The target is a type II toxin-antitoxin system VapC family toxin from Rhodothermus marinus.

Target sequence: MPERYLLDTHVLLWVLFDPERIPERVRERLIDPHFEVYFSAASVWEIAIKAQIGRLKLTLDLNAIVEAAKHSGFEPLAIHTEHAAKIVDLPLHHRDPFDRILVAQAIVEKARLLTADSALIKCQNVELI

Starting binder sequence: SKEERIKELKELLKKLIKLNSKLTRKIRSQENPSEEDREARAKVMKAYYDTIRELREVIAELQ

Predicted complex (target, then binder):
Amino acid sequence: MPERYLLDTHVLLWVLFDPERIPERVRERLIDPHFEVYFSAASVWEIAIKAQIGRLKLTLDLNAIVEAAKHSGFEPLAIHTEHAAKIVDLPLHHRDPFDRILVAQAIVEKARLLTADSALIKCQNVELI
Amino acid sequence: SKEERIKELKELLKKLIKLNSKLTRKIRSQENPSEEDREARAKVMKAYYDTIRELREVIAELQ
Repeated sequence: MPERYLLDTHVLLWVLFDPERIPERVRERLIDPHFEVYFSAASVWEIAIKAQIGRLKLTLDLNAIVEAAKHSGFEPLAIHTEHAAKIVDLPLHHRDPFDRILVAQAIVEKARLLTADSALIKCQNVELI
Repeated sequence: SKEERIKELKELLKKLIKLNSKLTRKIRSQENPSEEDREARAKVMKAYYDTIRELREVIAELQ
């Protein structure tokens, strides 16, 4: 079983700000140190864009969100060239570029991408919450 | 004992999860949330994050 989770952008925000949206079975894994929990620079970038264009109301500034995730014991994951290169191996679908890089990162890092988006369930290394 | 501490922290976490979500929904429903509501949520959020971190640390010490 993979010991690594990568949170997608919505799951990251729910874990921090609306944890009742996260099923109990997932919440129990987030407190279990056998699981390494990551959040991506891509998610931080997506949040920044959505806030800038008015699609997301931030109740904390973005740096405070990053620090809250780190304080909770979640590890920030940078985007490396091998993550970007892995995108060419993904099926061509009508997926959001942010979803594509998150799936690519999960594959390269041997992590499971936690998402509520059922459209991603057919992708490698994806777990629907 | 560490096992007792974990049980206490899990009980606290259950309460903080509900309160965090409740206060988040309250803040989101307001165009201009009051300072009182913002401060209450900040305190709950800090306690919630502290509890997650401590649980991970204490559980790690048993392993």

Nothing here has been measured: every structure and every effect on binding is a computed prediction.

Problem: Does L13V hurt predicted binding?

Solution: Yes, badly. Leu13, in the binder's first helix, only grazes the target's Ile31, yet with valine the binder cannot be placed reliably. So light a contact doesn't explain the loss, though valine's poorer fit to helices may contribute. The starting design remains the running best.

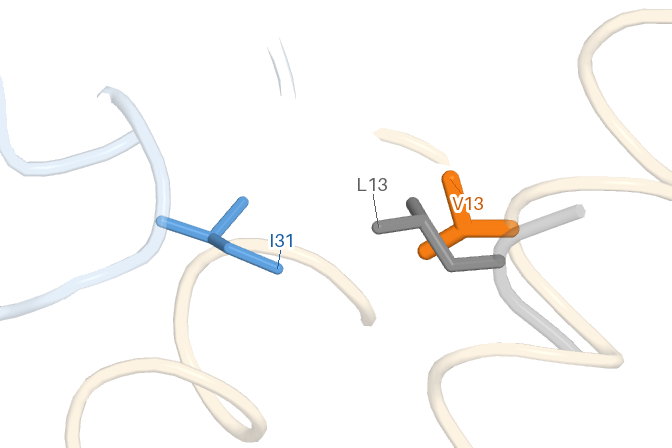
L13V near the target's Ile31, with the old side chain gray, the new one orange and target residues blue. Each close-up shows one of several predicted models, with close polar atoms joined by dashes; only those that persist from model to model count as bonds in the text.

Problem: Would the I52V mutant be expected to bind less well than the running best?

Solution: Yes, much less well. Ile52, in the binder's second helix, rests against the target's Ser72, and with valine no dependable binding position emerges. Losing just a methyl group may leave this spot underfilled. Ile52 stays.

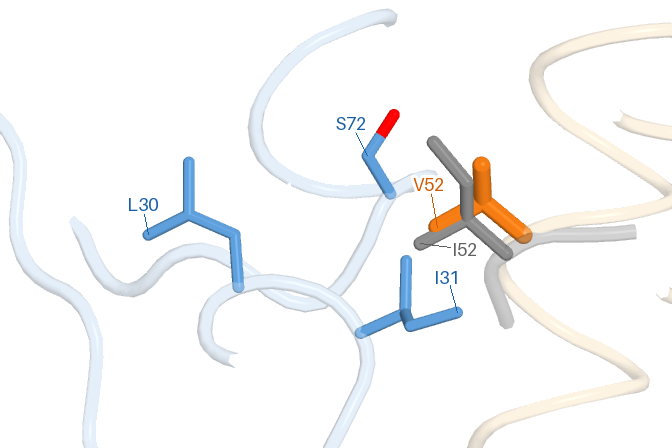
I52V with the target's Leu30, Ile31 and Ser72.

Problem: Does I52F improve predicted binding, or is it a liability?

Solution: It improves binding in the model. Phenylalanine keeps the contact with the target's Ser72 and also reaches Val15, Leu30, Ile31 and Phe74, probably filling a hydrophobic hollow that isoleucine could not. Elsewhere, the binder's Lys14 gains a salt bridge to the target's Glu24, and the binder's Asn20 shifts its hydrogen bond from the target's Leu16 backbone to that of Phe17. This mutant becomes the running best.

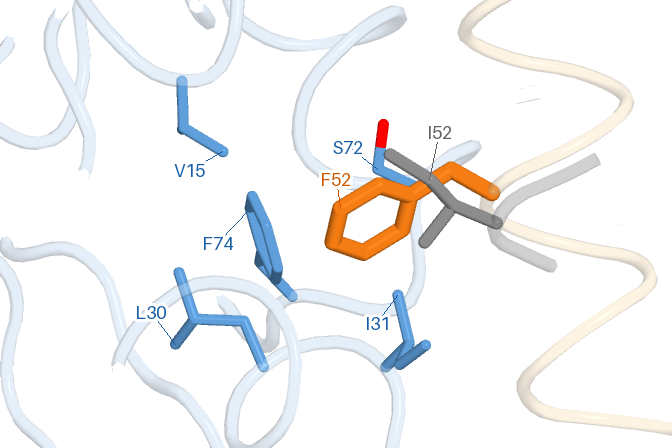
I52F among the target's Val15, Leu30, Ile31, Ser72 and Phe74.

Problem: R56I would impair predicted recognition of the target. True?

Solution: True, and severely. Arg56, in the binder's second helix, hydrogen-bonds to the target's backbone at Leu30 and Phe35 while lying against Ile31 and Pro33. Isoleucine's side chain cannot make those bonds, which may be why the complex becomes uncertain. Arg56 stays.

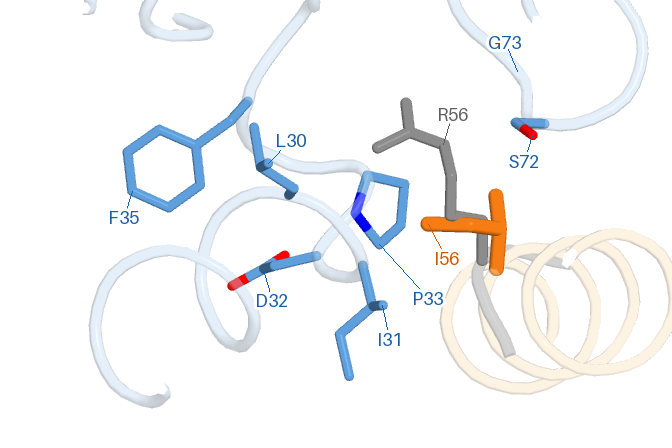
R56I overlaid on the earlier design's pose, by the target's Leu30, Ile31, Pro33 and Phe35.

Problem: Does F52L hurt the binder's modelled binding?

Solution: Yes, by a wide margin. Leucine only brushes the target's Ile31 and Ser72, giving up the ring's contacts with Val15, Leu30 and Phe74. Being hydrophobic seems insufficient here without the right size and shape. Phe52 is retained.

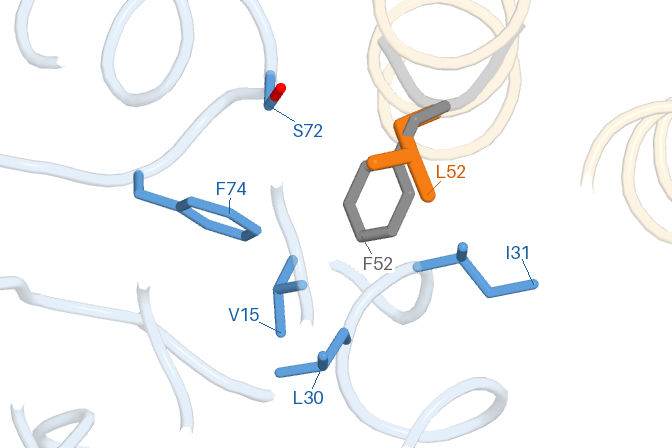
F52L among the target's Val15, Leu30, Ile31, Ser72 and Phe74.

Problem: Is the R56L mutant predicted to bind less well than the running best?

Solution: Yes, far less well, with no trustworthy placement on the target. Leucine suits a helix better than isoleucine does, but it too lacks arginine's hydrogen bonds to the target's Leu30 and Phe35 backbone. That points to the missing polar tip, and the replacement is dropped.

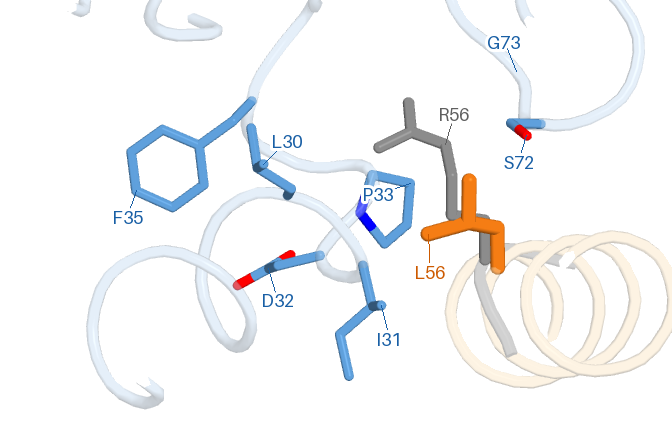
R56L laid onto the earlier design's pose, near the target's Leu30, Ile31, Pro33 and Phe35.

Problem: Do K14L, R41K and L55F together improve predicted binding, or are they a liability?

Solution: They are a serious liability in the model, which finds no settled arrangement. In the running best, Lys14 pairs with the target's Glu24, Arg41 hydrogen-bonds to the target's Phe17 backbone, and Leu55 leans on the target's Ile31. Leucine cannot keep the salt bridge, but with simultaneous replacements the blame cannot be assigned. None is kept.

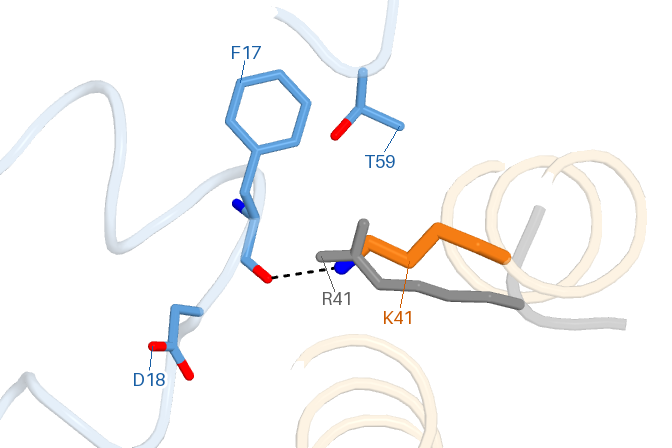
R41K beside the target's Phe17, Asp18 and Thr59.

Problem: N20S would impair modelled recognition of the target. True?

Solution: True, it is plainly impaired. Asn20, in the binder's first helix, hydrogen-bonds to the target's Phe17 backbone, whereas serine merely skims the target's Pro19. It is still polar but probably too short to make the bond. Asn20 stays.

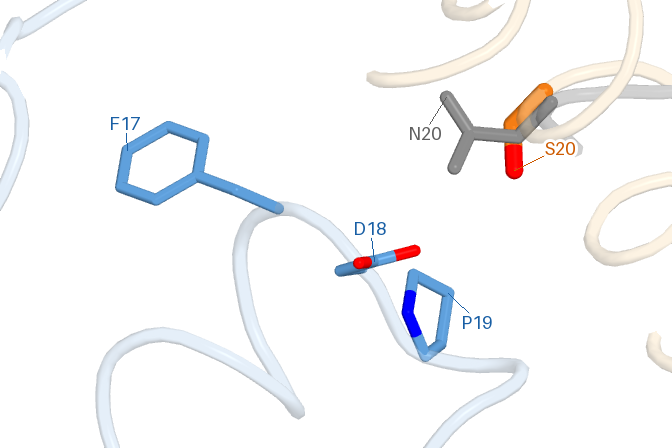
N20S with the target's Phe17, Asp18 and Pro19.

Problem: Does R56F hurt predicted binding?

Solution: Yes, greatly, and again the binder's position is unresolved. An aromatic ring offers bulk but no substitute for the bonds to the target's Leu30 and Phe35 backbone. Isoleucine, leucine and phenylalanine all fare alike, suggesting that this site needs arginine's reach and hydrogen-bond donors. The running best is unchanged.

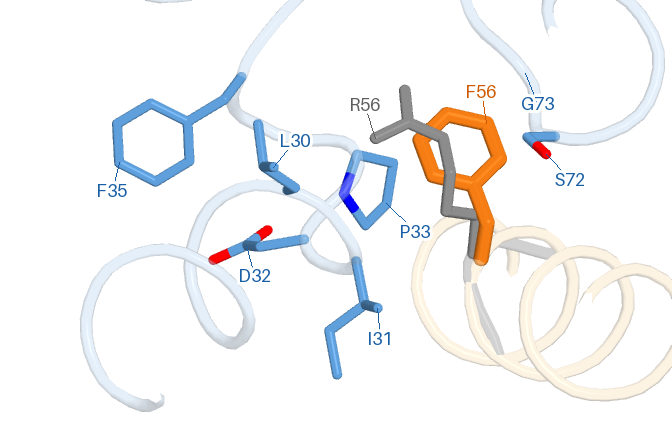
R56F superimposed on the earlier design's pose, by the target's Leu30, Ile31, Pro33 and Phe35.

Problem: Would the I17E mutant be expected to bind less well than the running best?

Solution: No, it is predicted to bind better. Ile17, in the binder's first helix, lies against the target's Pro19, Glu20 and Arg27. Glutamate still touches Pro19 and Arg27 and adds a salt bridge to the latter, a likely source of the gain. The binder's Asn20 also returns its hydrogen bond to the target's Leu16 backbone. I17E joins the running best.

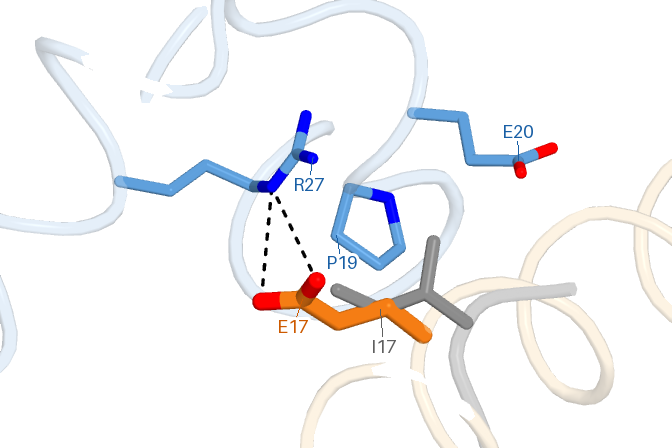
I17E next to the target's Pro19, Glu20 and Arg27.

Problem: Do E17D, E31R and Y49A together improve predicted binding, or are they a liability?

Solution: Neither; they are about neutral in the model. Asp17 preserves the salt bridge to the target's Arg27. In the binder's loop, Glu31 had no steady partner, and arginine only grazes the target's Lys57. In the second helix, Tyr49 touched the target's Leu16 and Ala68 and hydrogen-bonded to the Leu16 backbone, while alanine meets His71 and Ser72 instead. Gains and losses may cancel, and none of these replacements is carried forward.

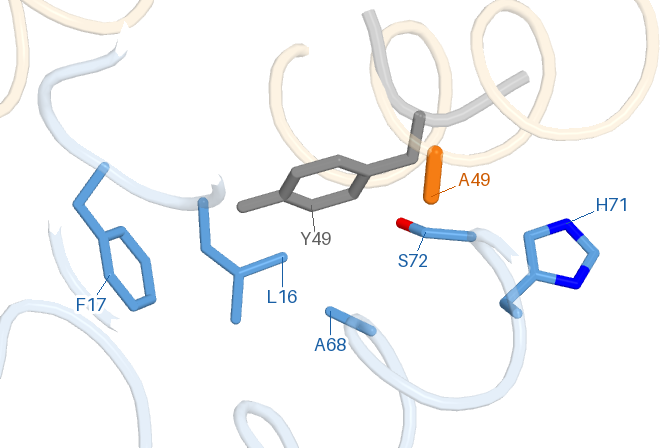
Y49A with the target's Leu16, Phe17, Ala68, His71 and Ser72.

Problem: R28M would impair predicted recognition of the target. True?

Solution: Not true; modelled recognition improves. Arg28, late in the binder's first helix, forms a salt bridge with the target's Asp18 but also sits near the target's positively charged Arg21. Methionine gives up both and settles against the target's Lys57 and Thr59. Less repulsion and new packing apparently outweigh the lost bridge. This mutant is the new running best.

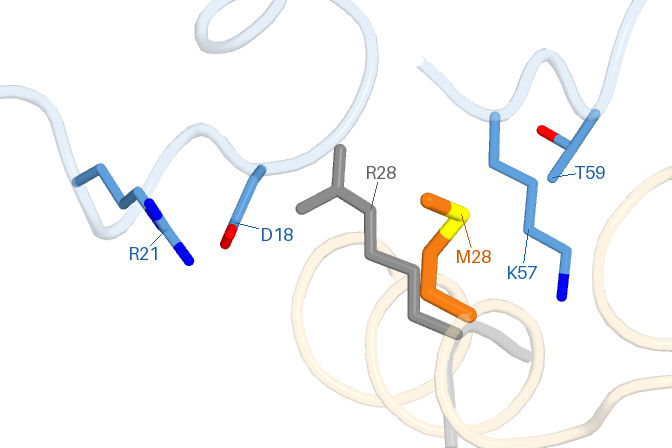
R28M among the target's Asp18, Arg21, Lys57 and Thr59.

Problem: Does I59L hurt modelled binding?

Solution: No, predicted binding is essentially unchanged. Near the end of the binder's second helix, either side chain rests on the target's Pro33, so this contact seems tolerant of a change in branching. Ile59 stays.

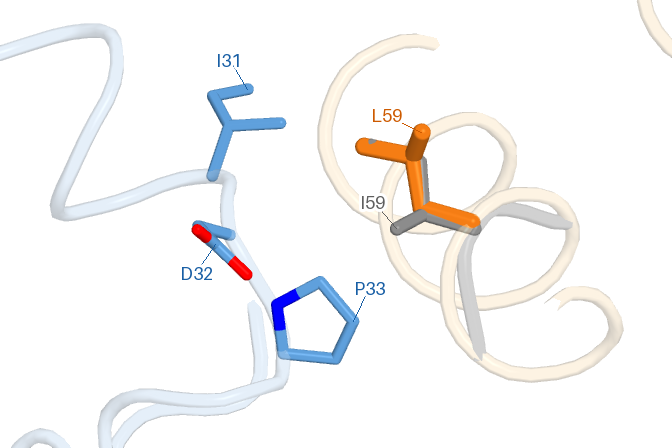
I59L beside the target's Ile31, Asp32 and Pro33.

Problem: Would the mutant with I27V, M45F and Y49V be expected to bind less well than the running best?

Solution: No, it is predicted to bind better. In the binder's second helix, Phe45 keeps methionine's contacts with the target's Phe17 and Leu60 and extends to Leu16 and Ala68. Tyr49 used to cover those last residues, and Val49 touches the target's His71 instead, losing tyrosine's hydrogen bond. In the first helix, Val27 meets the target's Thr59 more lightly than isoleucine did. The new ring may exploit room that tyrosine vacates, but no replacement can be credited alone. All three enter the running best.

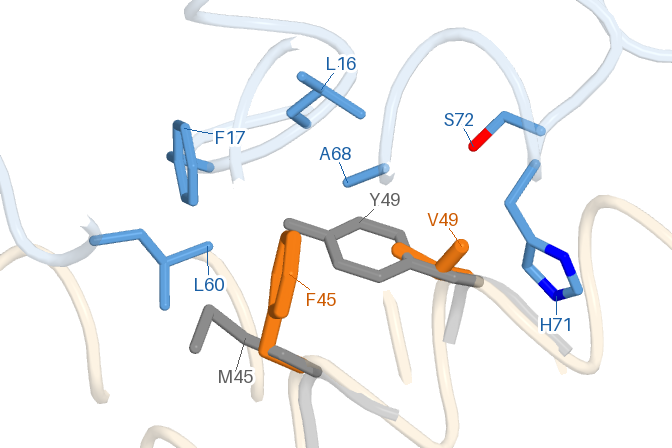
M45F and Y49V with the target's Leu16, Phe17, Leu60, Ala68, His71 and Ser72.

Problem: Does R41N improve predicted binding, or is it a liability?

Solution: Neither; the model finds it neutral. By now Arg41, early in the binder's second helix, lies against the target's Thr59 without a hydrogen bond. Asparagine makes only glancing contact there, suggesting that the long side chain contributes little in this design. Arg41 stays.

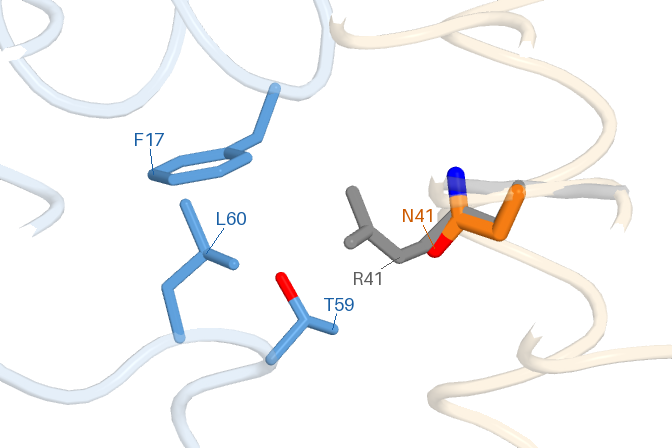
R41N near the target's Phe17, Thr59 and Leu60.

Problem: A60K would impair modelled recognition of the target. True?

Solution: Not true; predicted recognition stays steady. Lysine touches the target's Pro33 just as alanine does and forms no salt bridge to the target. This end of the binder's second helix probably has room to spare. Ala60 is retained.

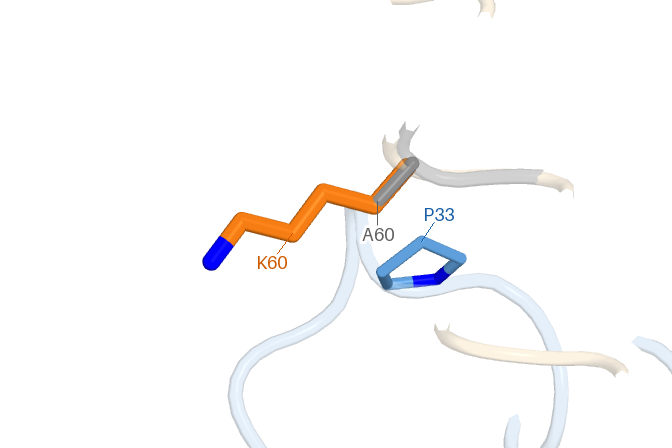
A60K beside the target's Pro33.

Problem: Does L55F on its own hurt predicted binding?

Solution: No, modelled binding is about the same. In the binder's second helix, phenylalanine leans on the target's Ile31 as leucine did and finds no new partner. This hints that K14L or R41K was behind the earlier triple mutant's loss, although the surrounding design has since changed. Leu55 stays.

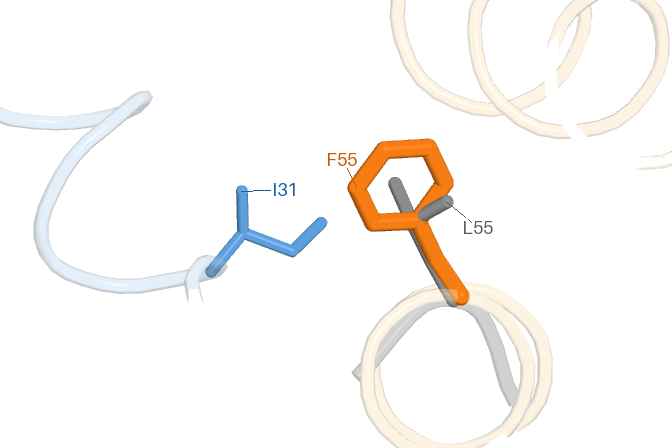
L55F against the target's Ile31.

The best design overall carries I17E, I27V, R28M, M45F, Y49V and I52F. It is predicted to bind far better than the starting design, with a confidently modelled interface.

Final binder sequence: SKEERIKELKELLKKLEKLNSKLTRKVMSQENPSEEDREARAKVFKAYVDTFRELREVIAELQ

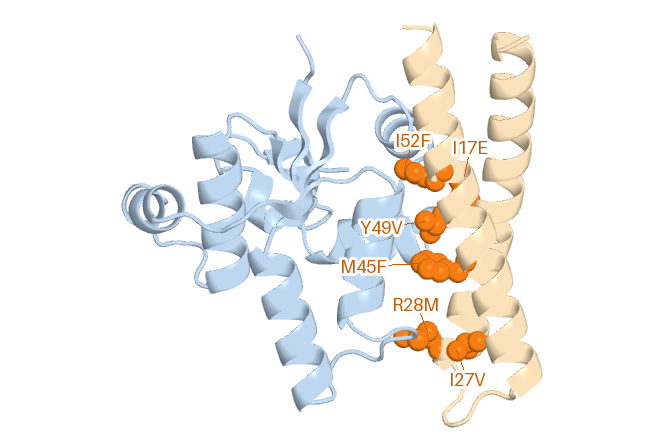
The final complex, with the target pale blue, the binder pale orange and side chains that differ from the start as orange spheres.

The predictions favor a binder that combines aromatic packing with well-placed polar groups. On its second helix, Phe52 fills the site formed by the target's Val15, Leu30, Ile31, Ser72 and Phe74, and Arg56 hydrogen-bonds to the target's Leu30 backbone. Phe45, favored as part of a group with Val27 and Val49, covers the target's Leu16, Phe17, Leu60 and Ala68.

On the first helix, the predictions favor an acidic residue at 17 facing the target's Arg27, asparagine at 20 to reach the target's backbone, and uncharged methionine at 28 against the target's Lys57 and Thr59. Binder positions 41, 55, 59 and 60 each tolerate the single replacement tried. The choices to avoid, by these predictions, are valine at 13, valine or leucine at 52, serine at 20, a hydrophobic residue at 56, and a positive charge at 28 near the target's Arg21.